A phenylalanine on one of the β-strands of this CYTH domain-containing protein from Rhodospirillales offers a binder a broad aromatic surface. It belongs to a largely hydrophobic patch of sheet, bordered by a helix and by charged residues. The starting design was an 80-residue minibinder that laid two helices across this site.

Target sequence: MSFEIERRFLVCQDVHRLCVDGDRILQGYFSFDGQSKIRIRTRGDEAFLTIKGPRHGVTRTEYERNIPVPLAAAMLSRLPWNRLIQKTRYIIPHDGMDWEIDVFEGLNAGLIIAEIELAHAEQEITLPPWIGREVTYDDRYGNSNLSVDPISAWVRAA

Starting binder sequence: DDDDDEDDDEELIKFLRKIIKFLKELLDDVKEEYEEAKKKGDGDGKKKAKYLLELIKELAELIKELKKWIRRIQEKRRRR

The predicted pose of the binder on its target:
């Protein structure tokens, strides 16, 4: 498996009109020790189990497999509802690249994150006009963190 | 460097065993739900029991697949 190199950005509000035919995503995380976790995700009519092992430097053992949607639903029902991530993912092409736009719902409603996958860390990208602040290195915007510390909790606390 | 590969395999096996344990606990919970739904015996209980039986099958198959993965890692090390 090769590395995924990703950059993440907050998104301006007006992008909603560009978001057509998104996939609804429901996902949750089960942790066993400090680093190992299972992610269960439903996306449209499919579901996935992703096993993330311990990190060794910049690499991490990953195993992903399709699972039946009813099995994913049963697993996700073991988590409190307030630890589930609800979002719709859209693909917006811009300047030859596909941007993934996640429009969050539930306890993270109001959050819109754009992600772009790169071939190399130094790859130049043309930022669309709806891109806001880069949050690539802000761990608070990671999905596993948002599942336990949603934006509804930080915006009101600040 | 060869030691690094063996450490990674052992870490993966340990992690897979934790996942299998979690799935077995979930399977036990689903089996209890199935037996309760079966005891009701009415139309709703019958529908729920059928649904739960399919989950039991899918959980059992997933656990079996992860055990196969552990065996493949272990056999790689033995050069069988």
């Amino acid at each position: 498996m090769s590395f995924e190199i990703e950059r993440r950005f907050l998104v301006c509000q007006d992008v909603h009109r560009l978001c057509v035919d998104g996939d609804r995503i429901l996902q949750g995380y089960f942790s066993f020790d400090g680093q190992s976790k299972i992610r269960i995700r439903t996306r449209g009519d499919e579901a996935f189990l992703t096993i993330k092992g311990p990190r060794h430097g910049v690499t991490r053992t990953e195993y992903e497999r399709n699972i039946p949607v009813p099995l994913a639903a049963a697993m996700l029902s073991r988590l409190p509802w307030n630890r589930l991530i609800q979002k719709t993912r859209y693909i917006i092409p811009h300047d030859g690249m596909d941007w993934e736009i996640d429009v969050f719902e539930g306890l993270n409603a109001g959050l819109i994150i754009a992600e772009i996958e790169l071939a190399h860390a130094e790859q130049e990208i043309t930022l669309p006009p709806w891109i806001g602040r880069e949050v690539t290195y802000d761990d608070r915007y990671g999905n596993s963190n948002l599942s336990v510390d949603p934006i509804s909790a930080w915006v009101r606390a600040a | 460097d060869d030691d690094d590969d063996e450490d990674d395999d052992e870490e993966l096996i340990k992690f897979l065993r934790k996942i299998i344990k979690f799935l077995k606990e979930l399977l036990d919970d689903v089996k209890e739900e199935y037996e309760e739904a079966k005891k009701k015996g009415d139309g709703d209980g019958k529908k729920k029991a059928k649904y739960l039986l399919e989950l039991i099958k899918e959980l059992a198959e997933l656990i079996k697949e992860l055990k196969k993965w552990i065996r493949r890692i272990q056999e790689k090390r033995r050069r069988r």

No binding was measured: every structure was computed, and every outcome was inferred from those predictions. Each variant was made from the best design so far, called the reference, and compared with it. Mutations always refer to the binder, and target residues are identified as such.

## Variant 1: bulk and charge on both helices

F22W/L59K/L66Y changed F22 on the first helix, which lay against target F30, and L59 and L66 on the second, which touched target L71 and I51, respectively. Predicted affinity decreased. No reliable binding mode emerged, so the cause was uncertain, although a charge and a hydroxyl may both have been awkward beside aliphatic partners.

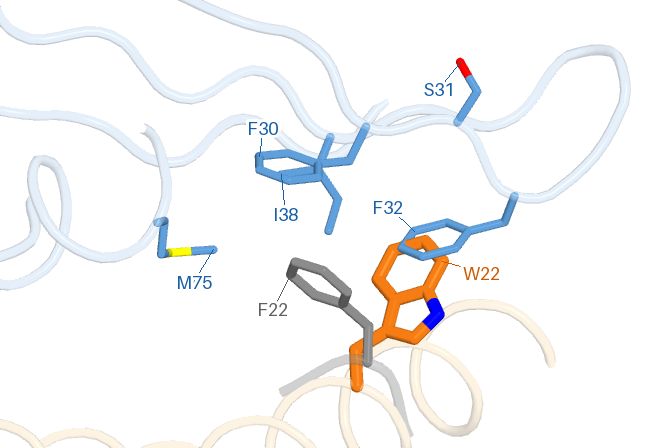
F22W overlaid on the earlier pose near target F30, F32 and M75, with the old side chain gray, the new one orange and target residues blue. The close-ups each come from a single predicted structure, whose polar contacts are dashed; only those that persist from model to model count as bonds in the text.

## Variant 2: polar groups at 15, 58 and 59

In F15Y/E58R/L59S, the original F15 rested on target F32, S36, K37, I51 and G53, while E58 met target P68 and L59 met target L71. The combination was predicted to be harmful. The model could not place the binder with confidence, and the added hydroxyl, reversed charge and lost leucine could not be judged separately.

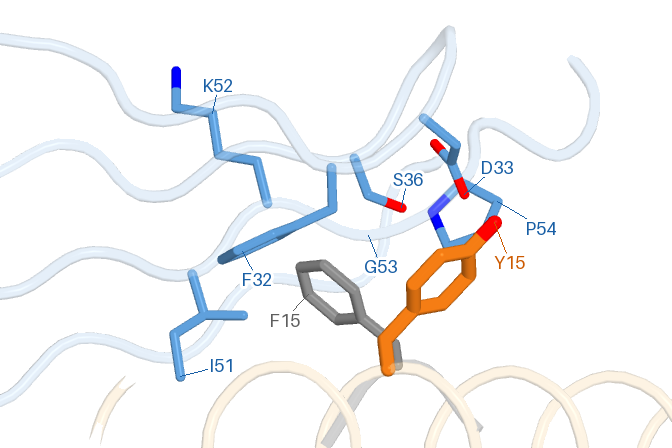
F15Y overlaid on the earlier pose among target F32, S36, I51 and G53.

## Variant 3: three leucines

L26K/L59P/L62M replaced L26, which contacted target M75 and R78, L59, next to target L71, and L62, which only grazed target L49, R65 and L71. The modelled interaction got weaker, and its geometry was unresolved. Proline probably disturbed the second helix, and lysine may have been repelled by target R78.

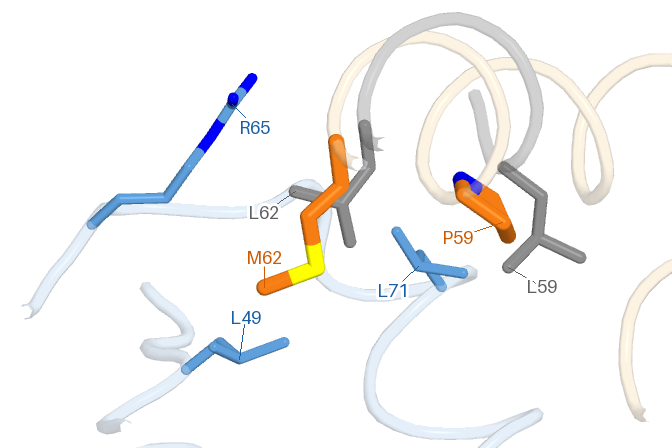
L62M and L59P overlaid on the earlier pose beside target L49, R65 and L71.

## Variant 4: early in the first helix

E11R/F15L altered E11, barely within reach of target P54, and F15, seated among target F32, S36, I51 and their neighbors. Predicted affinity increased, and this variant became the reference. R11 now lay against target P54, L15 retained target F32, S36 and I51, and binder E65 came to rest on target R65. Leucine may have fitted the sheet more easily than a rigid ring, though the longer reach of arginine could also have contributed.

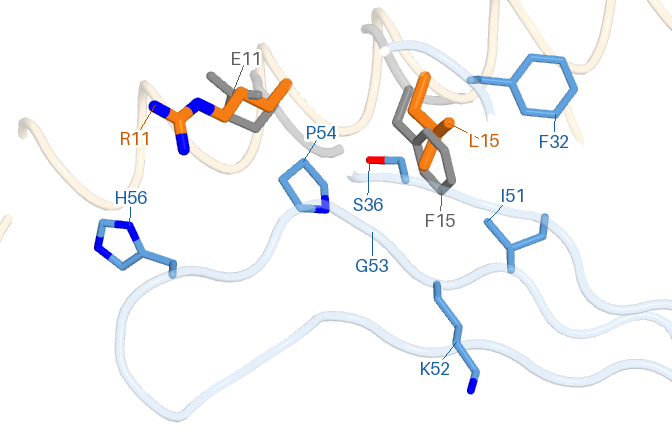
F15L and E11R with target F32, S36, I51, P54 and H56.

## Variant 5: polar side chains at 12, 62 and 69

Before L12Q/L62T/W69Y, L12 brushed target T61, L62 lay along target R65, and W69 touched target Y63. The modelled interface deteriorated sharply, leaving no dependable pose. All three mutations reduced hydrophobic surface, and threonine, which is short and favors helices less than leucine, may have been a poor substitute at 62.

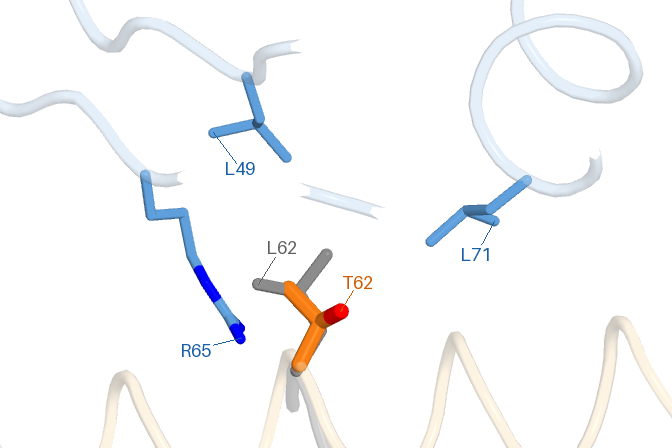
L62T near target L49, R65 and L71.

## Variant 6: a larger ring and a shorter branch

F22W/L62V enlarged F22, then in contact with target F30, F32 and M75, and shortened L62, the partner of target R65. The pair was predicted to destabilize the complex. W22 kept target F30 and M75 but lost F32, while V62 left target R65 and scarcely reached target L49 and I67. Binder L23 and L55 also parted from target M75 and A74, respectively. Valine was plausibly too short, although tryptophan's share remained unknown.

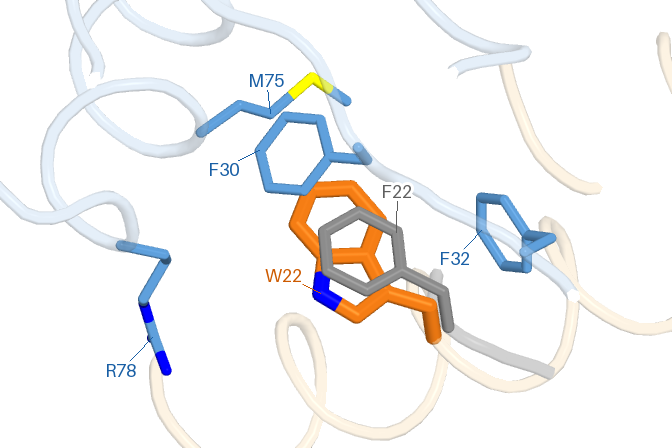
F22W with target F30, F32, M75 and R78.

## Variant 7: a shift toward positive charge

L15R/E58K/E65Q replaced L15, on target F32, S36 and I51, E58, on target P68, and E65, which formed a salt bridge with target R65. Predicted affinity fell steeply. Without a trustworthy pose, only chemistry suggested reasons: arginine brought charge to a hydrophobic patch, and glutamine could not preserve the ion pair.

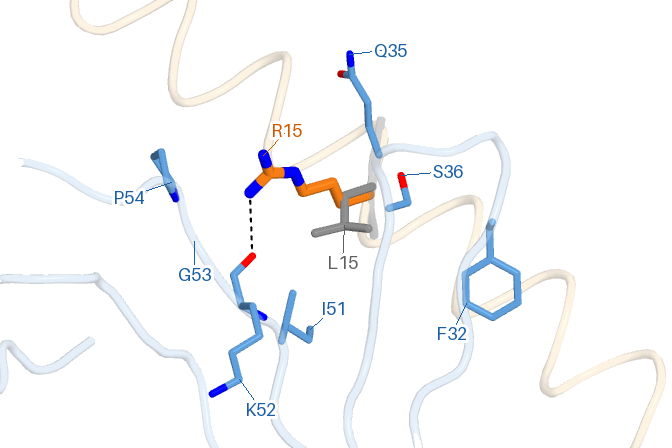
L15R among target F32, S36, I51 and K52.

## Variant 8: charges at 11 and 65

R11Q/E65R changed R11, which touched target P54, and reversed the charge of E65, the salt-bridge partner of target R65. The modelled interaction became much weaker, with no well-defined arrangement. Repulsion between the binder's new arginine and the target's was a likely cause, consistent with variant 7, though R11Q could have added to the loss.

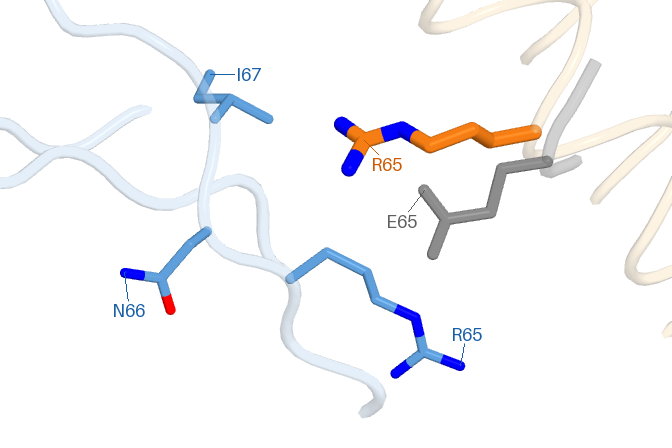
E65R beside target R65, N66 and I67.

## Variant 9: the edges of the interface

V30F/K47A/W69E changed V30 and K47, neither in steady contact with the target, and W69, which leaned on target Y63. The modelled interface improved, and all three mutations entered the reference. Binder F30 reached target R78, while A47 and E69 had no stable partner. Binder L15 gained target K52 and G53, L16 gained target Y63, and L23 lost target M75. An aromatic ring can pack favorably against arginine, which may explain the gain; the tryptophan was evidently dispensable in this combination.

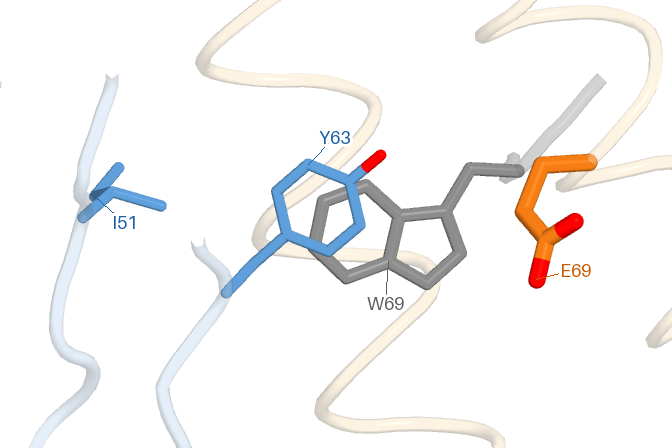
W69E near target I51 and Y63.

## Variant 10: alanine over the sheet

D8R/I19A altered D8, which had no lasting target contact, and I19, which sat on target L49, I51 and Y63. This pair was predicted to stabilize the complex and was carried forward. R8 remained free, and A19 touched only target I51. However, binder L15 now met target F32, L23 met target I38 and L66 met target I51, while L59 left target L71. The smaller side chain may have let its neighbors settle onto the sheet, although the charge reversal at 8 was not tested alone.

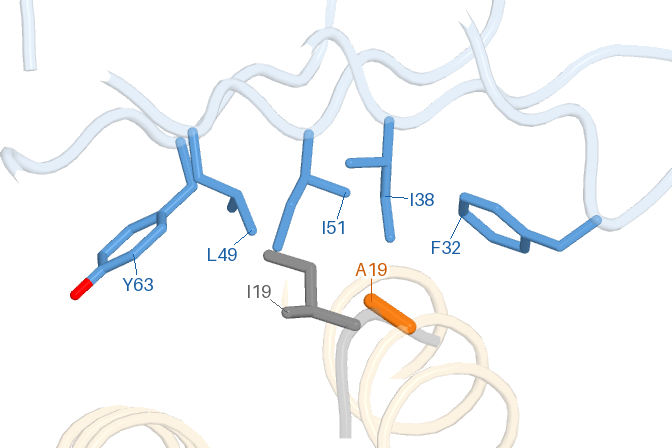
I19A with target F32, I38, L49, I51 and Y63.

## Variant 11: tryptophan with two small residues

L12A/F22W/E58S replaced L12, on target T61, F22, on target F30, F32 and I38, and E58, on target P68. Predicted affinity was essentially unchanged, and the reference was kept. W22 preserved the phenylalanine's partners and added target M75, A12 shifted to target M1, and S58 touched target L71. Tryptophan could therefore be accommodated here, suggesting that the losses in variants 1 and 6 depended on the accompanying mutations or the earlier background.

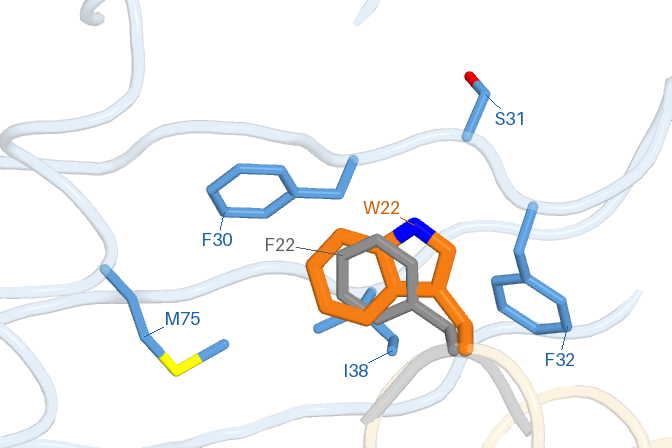
F22W among target F30, F32, I38 and M75.

## Variant 12: long side chains at 19, 22 and 62

A19W/F22K/L62R changed A19, over target I51, F22, against target F30, F32 and I38, and L62, beside target R65 and I67. The set was predicted to be very harmful, and the binder shifted. W19 touched target F32 and I51 and hydrogen-bonded to target S36, but K22 retained only target F32, and R62 hardly reached target R65. Binder R11 and L15 also lost contacts. The indole may have wedged the helix out of place, while both new charges probably suited their surroundings poorly.

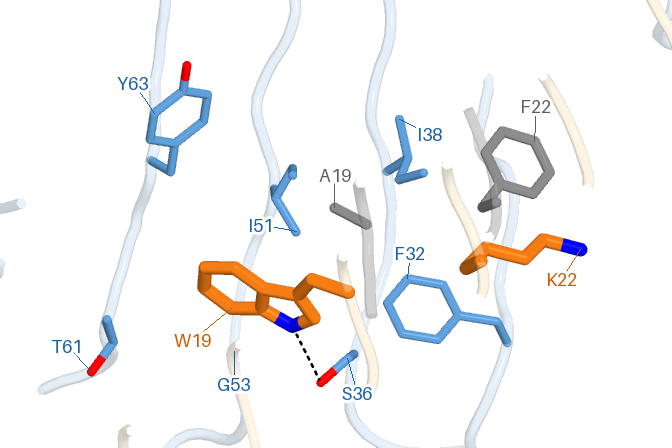
A19W and F22K with target F32, S36, I38 and I51.

## Variant 13: facing two target arginines

In L26Y/D29N/L62H, the original L26 lay on target M75 and R78, D29 formed a salt bridge with that arginine, and L62 contacted target R65 and I67. A large decrease in predicted affinity followed. Y26 exchanged target M75 for target F30, N29 barely met target R78, and H62 kept the leucine's partners. Losing the ion pair and the methionine contact was a plausible cause, but histidine could not be cleared.

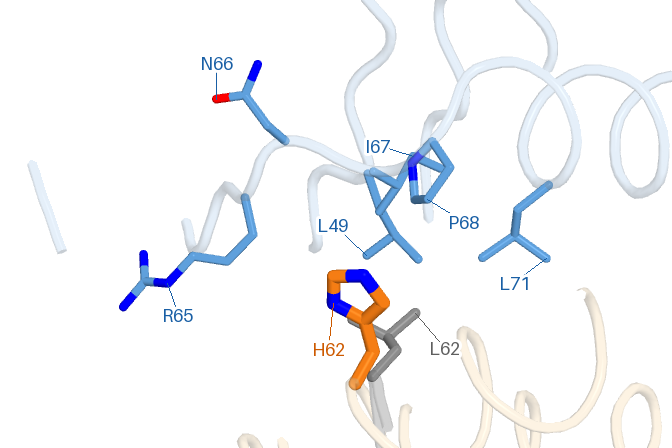
L62H with target L49, R65, I67 and L71.

## Variant 14: three charged positions

K18S/K31R/E65D altered K18, which touched target F32 and paired with target D33, K31, which had no steady partner, and E65, paired with target R65. The mutations were predicted to be harmless but brought no gain, so none was kept. S18 stayed on target F32 and hydrogen-bonded to target D33, D65 maintained the salt bridge, and R31 remained free. Each polar interaction apparently had an adequate replacement.

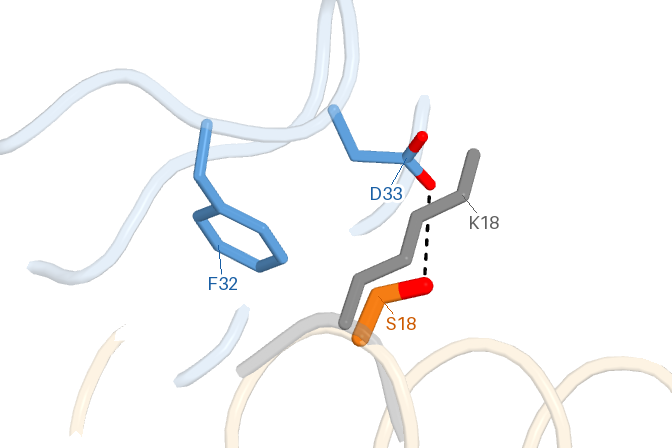
K18S beside target F32 and D33.

## Variant 15: positions 30, 51 and 62

F30L/Y51Q/L62R replaced binder F30, on target R78, Y51, which skimmed target P70 and A74, and L62, on target R65 and I67. The modelled interface deteriorated. L30 still touched target R78, Q51 had no steady contact, and R62 moved from target R65 toward L71 while keeping I67. Binder L55 and E58 lost target P70 and P68, respectively. Charge repulsion may have redirected R62 and loosened the second helix, and losing the ring at 30 could also have mattered.

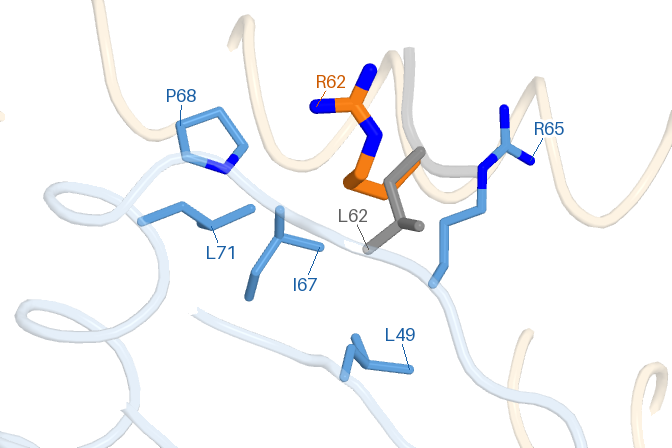
L62R among target R65, I67, P68 and L71.

## Variant 16: two glutamates on the second helix

E58Q/E69R changed E58, against target P68, and E69, which in the current reference touched target Y63. The modelled interaction was about as strong as before, and the reference stood. Q58 kept target P68 and added a hydrogen bond to the backbone of target L71, while R69 stayed on target Y63. Neither position seemed to need a negative charge.

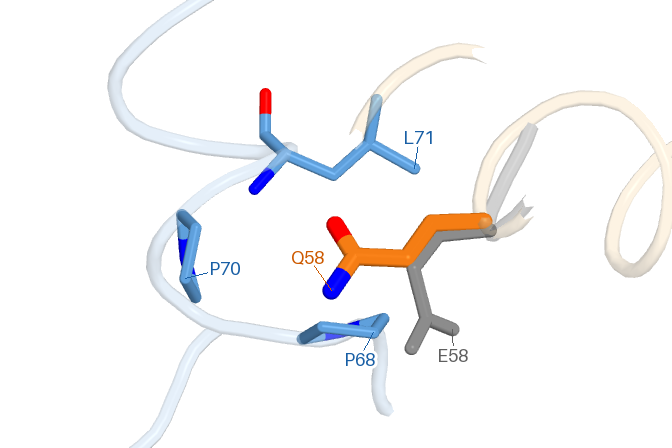
E58Q with target P68, P70 and L71.

## Variant 17: positions 8 and 15

R8L/L15Y replaced R8, without a steady contact, and L15, nestled among target F32, I51, K52, G53 and T61. Predicted affinity decreased. L8 found no partner, and Y15 left target F32 and I51 to lie against target S36, G53 and P54. Binder R11 also lost target H56. Tyrosine probably fitted less well than leucine, in keeping with variants 2 and 4, although R8L was a possible contributor.

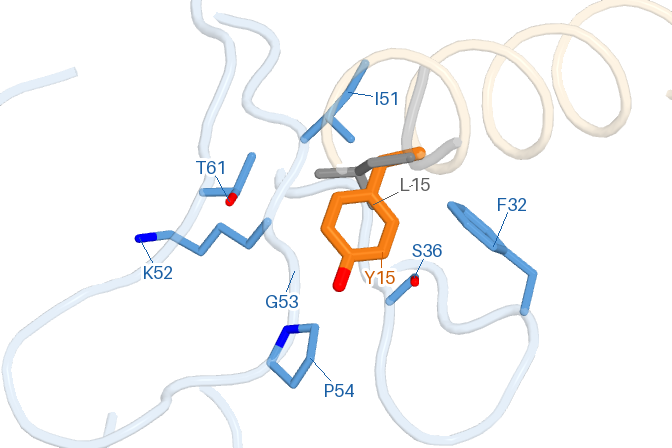
L15Y with target F32, S36, I51, G53 and P54.

## Variant 18: shorter acids

E61D/E65D shortened E61, which had no regular target contact, and E65, the partner of target R65. The pair was predicted to be neutral and was not retained. D61 remained free, D65 preserved the salt bridge, and binder E58 gained target L71. As in variant 14, charge at 65 appeared to matter more than length.

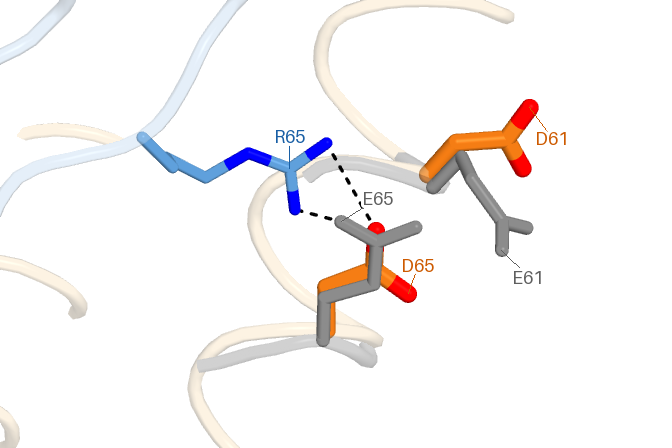
E65D and E61D near target R65.

## What the predictions favor

The best design was variant 10, which carried D8R/E11R/F15L/I19A/V30F/K47A/W69E. Its predicted affinity was far higher than that of the starting design, and its interface was modelled with confidence.

Final binder sequence: DDDDDEDRDERLIKLLRKAIKFLKELLDDFKEEYEEAKKKGDGDGKAKAKYLLELIKELAELIKELKKEIRRIQEKRRRR

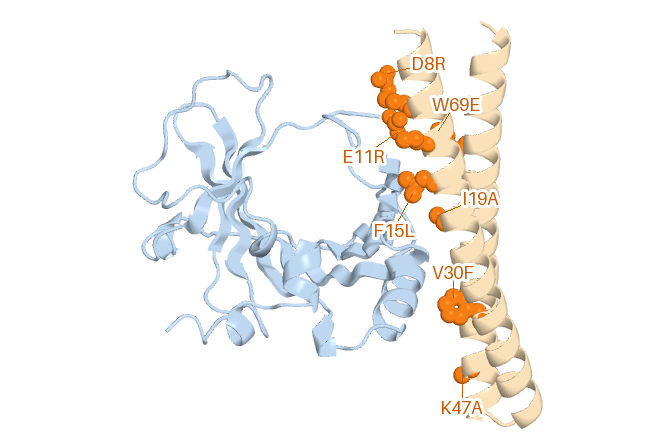
The whole final complex, with the target pale blue, the binder pale orange and side chains that differ from the start as orange spheres.

Because mutations always came in groups, individual preferences remained inferences. Over the sheet around target F30, F32, I38 and I51, the predictions favored leucine at binder position 15, a small residue at 19 and an aromatic ring at 22, supported by L23 and L66. Target R78 was best served by binder L26 and F30 together with the acids D29 and E33. At target R65, the predictions favored leucine at 62 and either glutamate or aspartate at 65. Serine or glutamine at 58, serine at 18 and either charge at 69 were tolerated.

The models argued against tyrosine or arginine at 15, tryptophan at 19, lysine at 22, replacing the leucines at 26, 59 or 62, and removing the acids that faced the target's arginines. Overall, they favored closely fitting hydrophobic side chains across the sheet, flanked by negative charges at target R65 and R78.